The target was a DUF1016 family protein from Segatella.

Target sequence: MEKNIINIDAHVIDDIRTIITRARNKAYHSINETLIRSNWEIGKRIVEEEQLGKQRADYGIQLIKSISQQLTTEFGSGYGVRNLAYFKQLYQYFPDWEILHTRVQNLSWSHLRCILRVER

Starting binder: MSDIERALKVLASKSDEEIVELIRKSVEKGVIEVPLRDENGNFLGYFIMPPDEILELIDKIEDPELKELAEKFADRDWKNFLLYLKSLN

Predicted structure:
């Protein structure tokens, strides 16, 4: 009669809580790594295209504006000119992905979202 | 003077080294805390700014001069955050 209510061992509930929390944190961590990698690769691709554009400063500004207009139409907010410039800077500061990946491992949720920027 | 205007002027007055220290503390606390003072220097409390909401705050600013100040802070904050990340092991 009472085995469904009060007599549940506290260790069982703690174990199940741990299982749920671990799975959610792992899924969240994996999603964040993928999205950070995406922003980093966007930045890398913009830098590569700028190098092909003969190192003119006005070319880079026009390039980012054109990309932003198309991505905003196709994917919505989060790919504004400022965010694309920030993704470019992300790659420029961390041209090696493995170094960036190491540095973001223990950031708080608020700071991880700063890097993500495209997902609100 | 609004609290966000006071906070932005405080942040604009800080050196890059001071901004990096604010970022370091914000990693520990989860928020950026900006001390506010009145015209006489009396402490008014802290303006609390989650780091991921800076761009949303900019979108809500109507005053063009204040918006430009906020945008300059966002650029400085991003650059100094990247420098902070580079300084880690």
């Amino acid at each position: 009669m009472e085995k469904n209510i009060i007599n549940i061992d506290a260790h069982v509930i703690d174990d199940i809580r741990t299982i749920i929390t671990r799975a959610r944190n792992k899924a969240y961590h994996s999603i964040n790594e993928t999205l950070i990698r995406s922003n980093w690769e966007i930045g890398k691709r913009i830098v590569e295209e700028e190098q092909l554009g003969k190192q003119r400063a006005d070319y880079g500004i026009q390039l980012i504006k054109s990309i932003s207009q198309q991505l905003t139409t196709e994917f919505g907010s989060g790919y504004g000119v400022r965010n694309l410039a920030y993704f470019k800077q992300l790659y420029q500061y961390f041209p090696d992905w493995e170094i960036l990946h190491t540095r973001v491992q223990n950031l708080s949720w608020s700071h991880l979202r700063c890097i993500l920027r495209v997902e609100r | 003077m609004s609290d966000i205007e006071r906070a932005l002027k405080v942040l604009a007055s800080k050196s890059d080294e001071e901004i990096v220290e604010l970022i370091r503390k914000s990693v520990e606390k989860g928020v950026i805390e900006v001390p506010l003072r009145d015209e006489n220097g009396n402490f008014l409390g802290y303006f609390i700014m989650p780091p991921d909401e800076i761009l949303e705050l900019i979108d809500k600013i109507e005053d063009p001069e204040l918006k430009e100040l906020a945008e300059k802070f966002a650029d400085r904050d991003w650059k100094n955050f990247l420098l902070y990340l580079k300084s880690l092991n």

All structures and outcomes here were computed by a predictive model, not measured.

When Ala74→Asp/Trp78→Phe/Leu85→His/Lys86→Pro was introduced into the binder in trial 1, the predicted complex was far weaker, with no reliable pose. All four positions lay in helix 4. Trp78 had packed against the target's Tyr86, Gln89, Leu90, Ile115 and Arg117, hydrogen-bonding to the first two. Phenylalanine lacks tryptophan's ring NH and proline disrupts helices, but no single edit could be blamed.

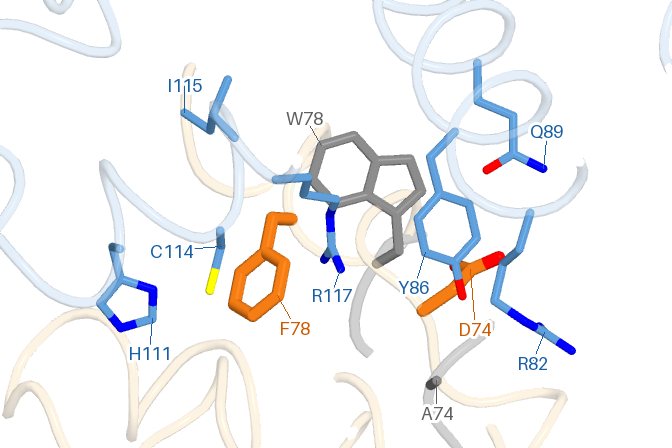
Trp78→Phe and Ala74→Asp overlaid on the earlier pose, with old side chains gray, new ones orange, and target residues including Tyr86, Gln89 and Arg117 blue. Throughout, dashed lines are the polar contacts of just the one model drawn; some don't hold up in repeat predictions, and the text doesn't count them.

In trial 2's Phe81→Gln/Leu83→Lys variant, the binder's modelled hold was weaker. Phe81 had rested against the target's His111 and Ile115, whereas glutamine made only a hydrogen bond to His111. Lys83 merely grazed the target's Tyr93, against which leucine had packed. A new salt bridge from binder Asp77 to target Arg117 apparently did not offset the lost packing.

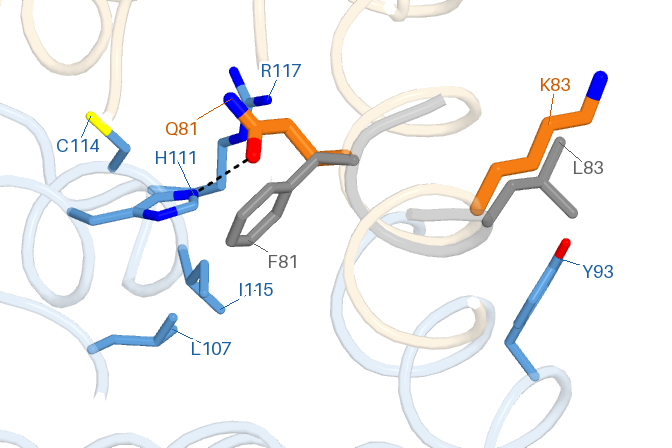
Phe81→Gln/Leu83→Lys beside target Tyr93, His111 and Ile115.

Once Phe81→Gln/Leu85→Val was introduced in trial 3, the predicted interaction weakened sharply, and the binder could not be placed with confidence. Leu85 had reached the target's Phe94, Arg103 and Leu107. Shortening it while removing the nearby aromatic ring may have left too little nonpolar contact in this setting.

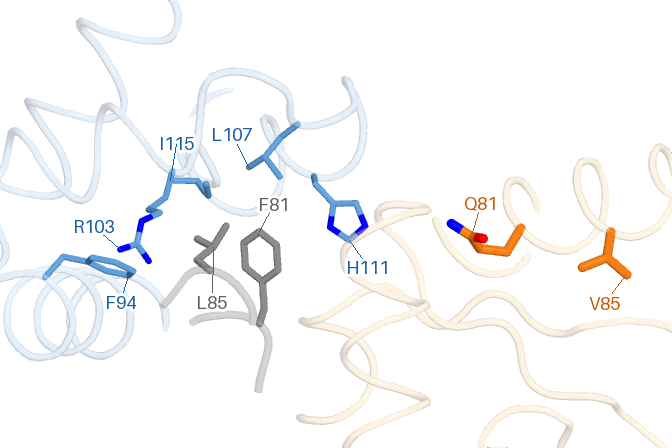
Phe81→Gln/Leu85→Val overlaid on the earlier pose, with target Phe94, Leu107 and Ile115.

Trial 4 assessed Leu44→Lys/Glu71→Leu, and the binder was predicted to outperform the running best, until then the starting design. Position 44, in strand 2, had no lasting target contact before or after. In helix 4, Leu71 gave up glutamate's salt bridge to target Arg82 but still packed against it, plausibly along the arginine's hydrocarbon stem. Either edit could have supplied the gain, and both were carried forward.

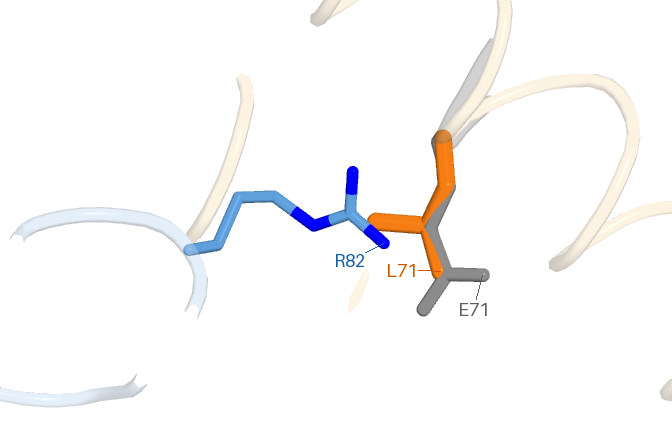
Glu71→Leu beside target Arg82.

When trial 5 introduced Glu56→Trp/Asp75→Thr/Lys86→Tyr/Leu88→Trp, the modelled complex was much weaker and its arrangement uncertain. Asp75 had formed a salt bridge with target Arg82 and hydrogen bonds with target Tyr86. Lys86 had lain against the target's Tyr93 and Phe94, bonding to the Tyr93 backbone. Threonine cannot keep a salt bridge, and three new aromatic side chains may have been hard to accommodate.

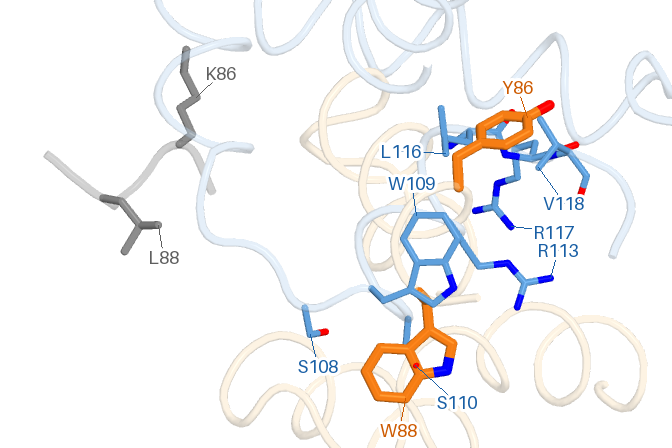
Lys86→Tyr and Leu88→Trp overlaid on the earlier pose, with target Trp109, Arg113 and Leu116.

In trial 6's Phe81→Gln/Leu85→Val variant, now built on the trial 4 design, the predicted hold was far weaker. Gln81 only brushed the target's Cys114, Ile115 and Arg117. Val85 packed against target Phe94 and Arg103 but lost Leu107 and the backbone hydrogen bond to Arg103, suggesting a less secure seat for the end of the helix.

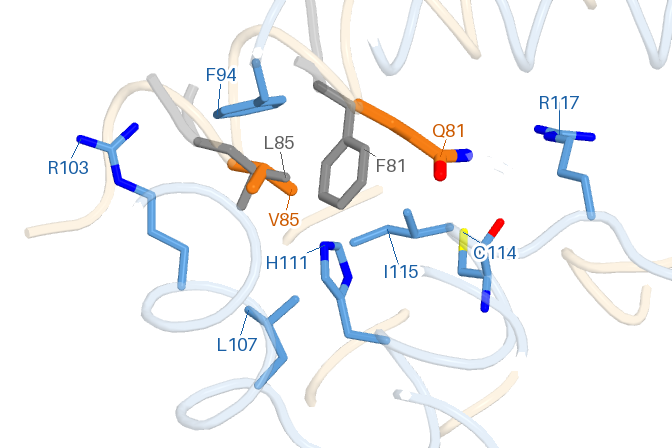
Phe81→Gln/Leu85→Val among target Phe94, Arg103, Leu107 and Ile115.

Once Phe81→Gln/Leu83→Lys was applied to the same running best in trial 7, the computed interaction weakened greatly. Lys83 kept the packing against target Tyr93, but Gln81 scarcely reached target Cys114 and Arg117. The binder shifted, bringing its Leu55 against target Tyr86, which seemingly did not compensate for the missing ring.

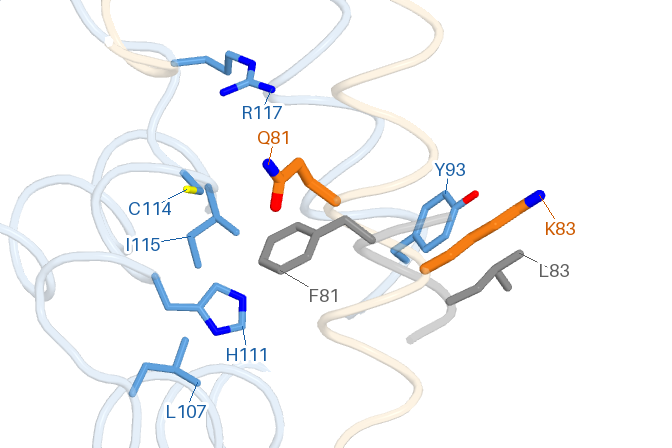
Phe81→Gln/Leu83→Lys with target Tyr93, Cys114 and Arg117.

Trial 8 assessed Asp77→Met/Phe81→Gln, and the binder underperformed the running best in the prediction. Neither residue at position 77 engaged the target steadily, and Gln81 traded phenylalanine's packing for a glancing contact with target Cys114. That loss probably outweighed new contacts from binder Leu55 and Leu85 to target Tyr86 and Ile115, respectively.

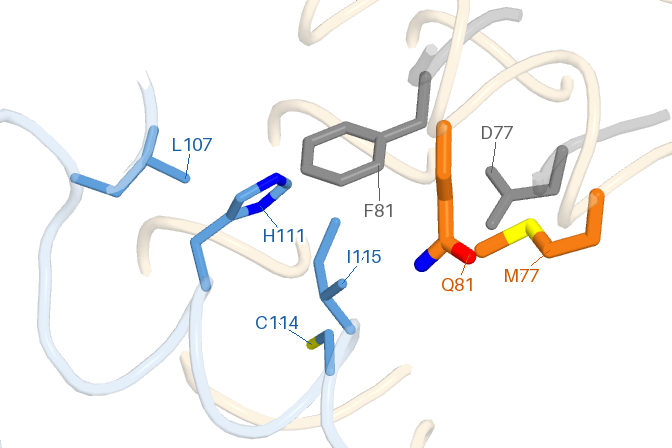
Asp77→Met/Phe81→Gln with target His111, Cys114 and Ile115.

When Lys14→Met/Leu85→Val was introduced in trial 9, the predicted complex was far weaker and lacked a dependable pose. Lys14 sat in a loop without steady target contact, so suspicion fell on valine's shorter reach toward target Phe94 and Leu107, although that edit was not isolated.

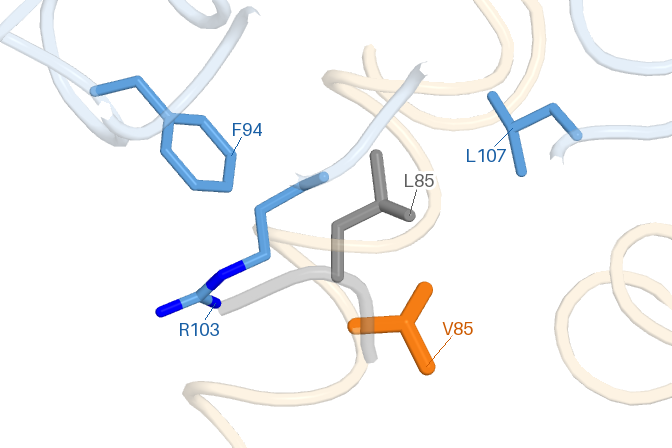
Leu85→Val overlaid on the earlier pose, with target Phe94, Arg103 and Leu107.

In trial 10's Gly30→Ala/Leu71→Gln/Asp75→His/Lys86→Tyr variant, the modelled hold was much weaker, with no trustworthy placement. The loop backbone at Gly30 had hydrogen-bonded to target Ser110, while Leu71 and Asp75 had both engaged target Arg82. Removing the negative charge beside that arginine was one plausible cause, and losing the Lys86 contacts was another.

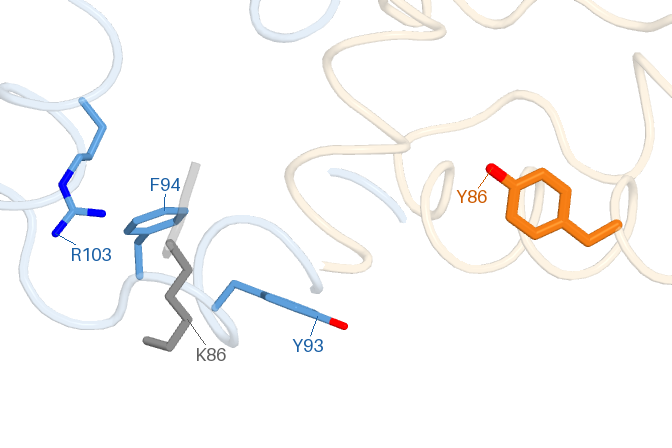
Lys86→Tyr overlaid on the earlier pose, with target Tyr93, Phe94 and Arg103.

Once trial 11 introduced Gly30→Leu/Leu71→Phe/Leu82→Gln/Lys86→Ala, the predicted interaction weakened severely, leaving the new contacts unresolved. Leu82 had nestled against the target's Gln89, Leu90 and Tyr93. Polar glutamine probably suited that largely nonpolar patch less well, and alanine lacks the length that had let Lys86 lie along the target's aromatic rings.

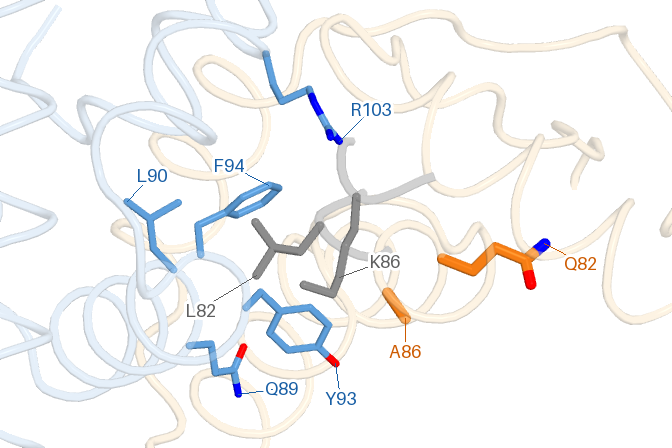
Leu82→Gln and Lys86→Ala overlaid on the earlier pose, with target Leu90, Tyr93 and Phe94.

Trial 12 assessed Ile61→Val/Asp77→Met/Phe81→Gln/Leu85→Val, and the binder was predicted to outperform the running best. Gln81 lost phenylalanine's contact with target His111 but packed against Ile115 and hydrogen-bonded to the Cys114 backbone. Val85 left target Leu107 and packed against Phe94, Arg103 and Leu116. Binder Ser26, Leu55 and Trp78 gained contacts with target Cys114, Tyr86 and Leu116, respectively.

Only Val61, in a loop, and Met77 distinguished this design from that of trial 6, and neither touched the target steadily. They may have changed how the binder settled, but the contacts did not show how. All four edits were carried forward.

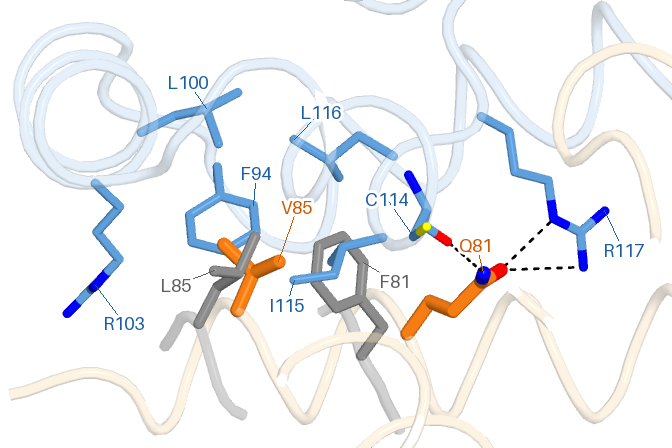
Phe81→Gln and Leu85→Val among target Phe94, Cys114, Ile115 and Leu116.

When Asp75→Tyr/Leu83→Lys was introduced in trial 13, the computed complex was far weaker, without a credible pose. Tyrosine could not reproduce aspartate's charge pairing with target Arg82, and lysine put a charge where leucine had met target Tyr93. Either could have contributed.

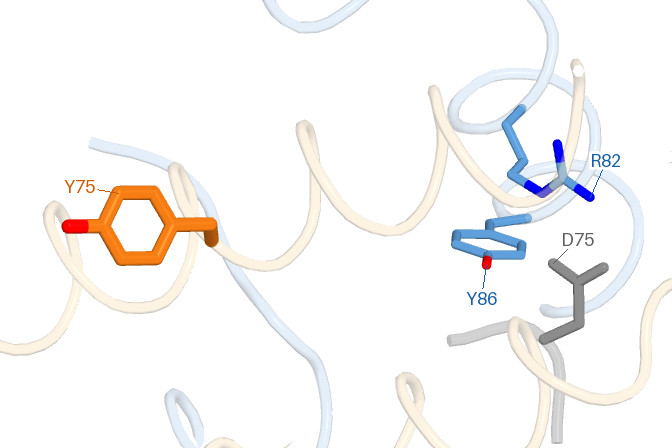
Asp75→Tyr overlaid on the earlier pose, with target Arg82 and Tyr86.

In trial 14's Leu71→Glu/Lys86→Ile variant, the predicted hold was much weaker and the pose uncertain. Glutamate undid one trial 4 edit beside target Arg82. Isoleucine's side chain could not donate lysine's hydrogen bond to the target's Tyr93 backbone, so nonpolar bulk alone may have been insufficient there.

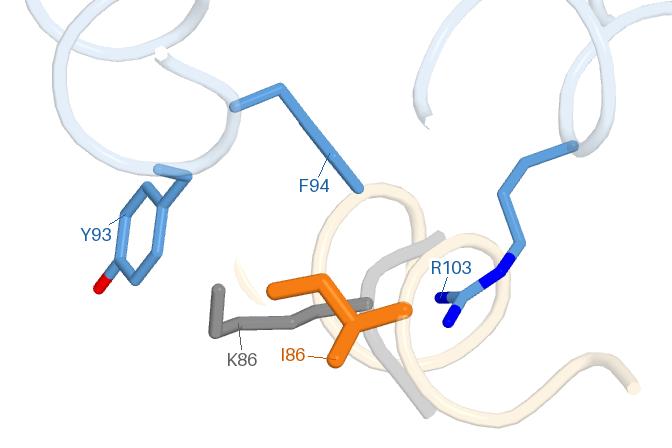
Lys86→Ile with target Tyr93, Phe94 and Arg103.

Once Val27→Ala/Glu56→Arg/Gln81→Glu/Leu82→Lys was introduced in trial 15, the modelled interaction weakened steeply, and no clear arrangement emerged. Val27, in helix 2, had packed against target His111, and Glu56, in helix 3, had hydrogen-bonded to target Ser77. Glutamate at 81 would lack a donor for the target's Cys114 backbone, while Lys82 risked burying a charge beside target Leu90.

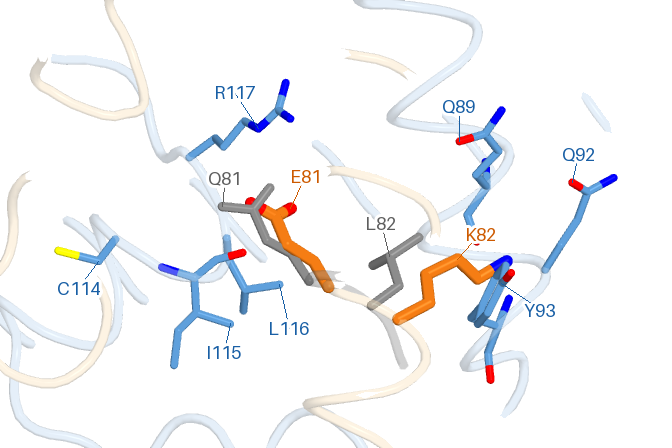
Gln81→Glu and Leu82→Lys overlaid on the earlier pose, with target Gln89, Tyr93 and Cys114.

Trial 16 assessed Val27→Ile/Lys79→Glu/Lys86→Leu/Asn89→Asp, and the binder was predicted to fall far short of the running best, with no reliable placement. Lys79 and Asn89 had only skimmed target Tyr93 and Arg103, respectively. Losing the side-chain hydrogen bond of Lys86 may have mattered, as may the considerable shift toward negative charge.

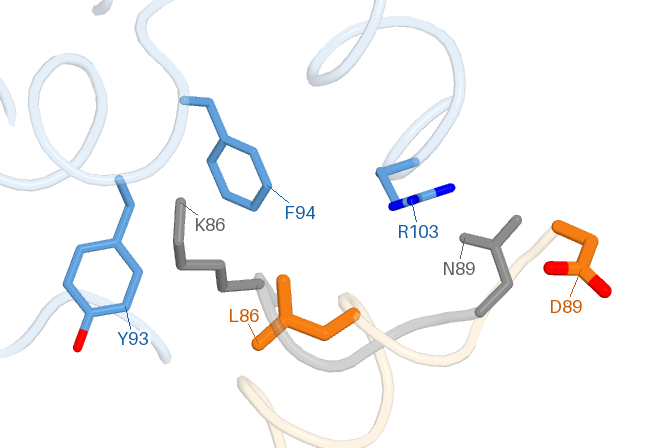
Lys86→Leu and Asn89→Asp with target Tyr93, Phe94 and Arg103.

When trial 17 introduced Ile32→Leu/Glu56→Gln/Asp75→Glu/Lys86→Glu, the predicted complex was far weaker and its geometry unresolved. Ile32, in a loop, had packed against target Cys114. Glu75 preserved the charge, but its extra length may have spoiled the fit with target Arg82 and Tyr86. The charge reversal at binder position 86 was equally suspect.

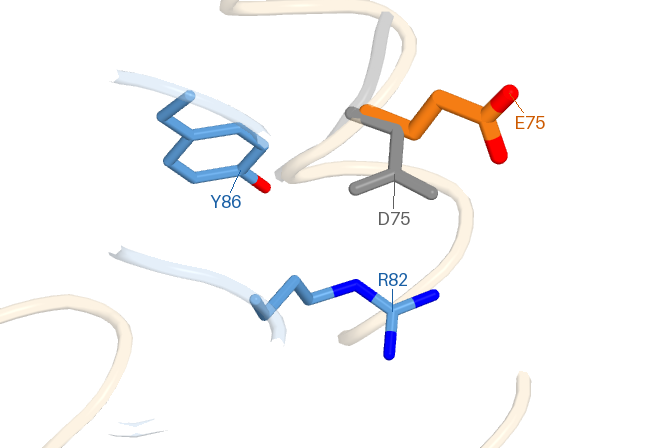
Asp75→Glu overlaid on the earlier pose, with target Arg82 and Tyr86.

In trial 18's Gln81→Met/Leu82→Ala variant, the computed hold was much weaker, again without a dependable pose. Methionine could not donate glutamine's hydrogen bond to target Cys114, and alanine was probably too small to cover target Gln89, Leu90 and Tyr93.

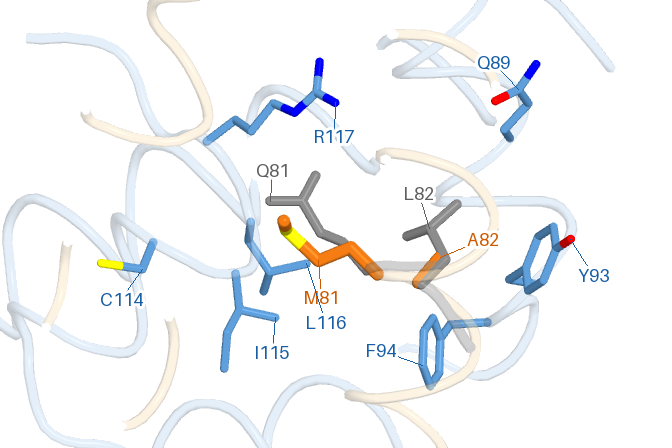
Gln81→Met/Leu82→Ala overlaid on the earlier pose, with target Gln89, Tyr93 and Cys114.

The best design overall came from trial 12 and carried Leu44→Lys/Ile61→Val/Glu71→Leu/Asp77→Met/Phe81→Gln/Leu85→Val. It was predicted to bind far better than the starting design, through a confidently modelled interface.

Final binder: MSDIERALKVLASKSDEEIVELIRKSVEKGVIEVPLRDENGNFKGYFIMPPDEILELIDKVEDPELKELALKFADRMWKNQLLYVKSLN

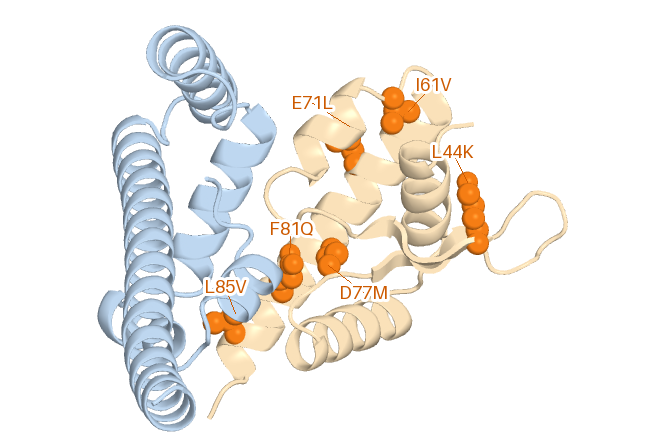
The whole final complex, with the target pale blue, the binder pale orange and side chains that differ from the start as orange spheres.

The predictions favored an interface carried by the binder's helix 4. Leu71 packed against target Arg82, while the short, acidic Asp75 paired with that arginine and bonded to target Tyr86. Trp78 offered a large aromatic surface and hydrogen bonds around target Tyr86 and Gln89. Nonpolar Leu82 and Leu83 covered the patch around target Tyr93, and Lys86 combined a long stem against target Phe94 with a donor for the Tyr93 backbone.

Preferences at binder positions 81 and 85 depended on context. Phenylalanine and leucine were favored at first, while glutamine bonded to target Cys114 and valine beside target Leu116 came out ahead only together with Val61 and Met77. The predictions argued against transplanting that pair alone, placing lysine at 83, making position 82 small or polar, or replacing Asp75 or Lys86. Because every trial combined edits, these preferences for individual positions remained inferences.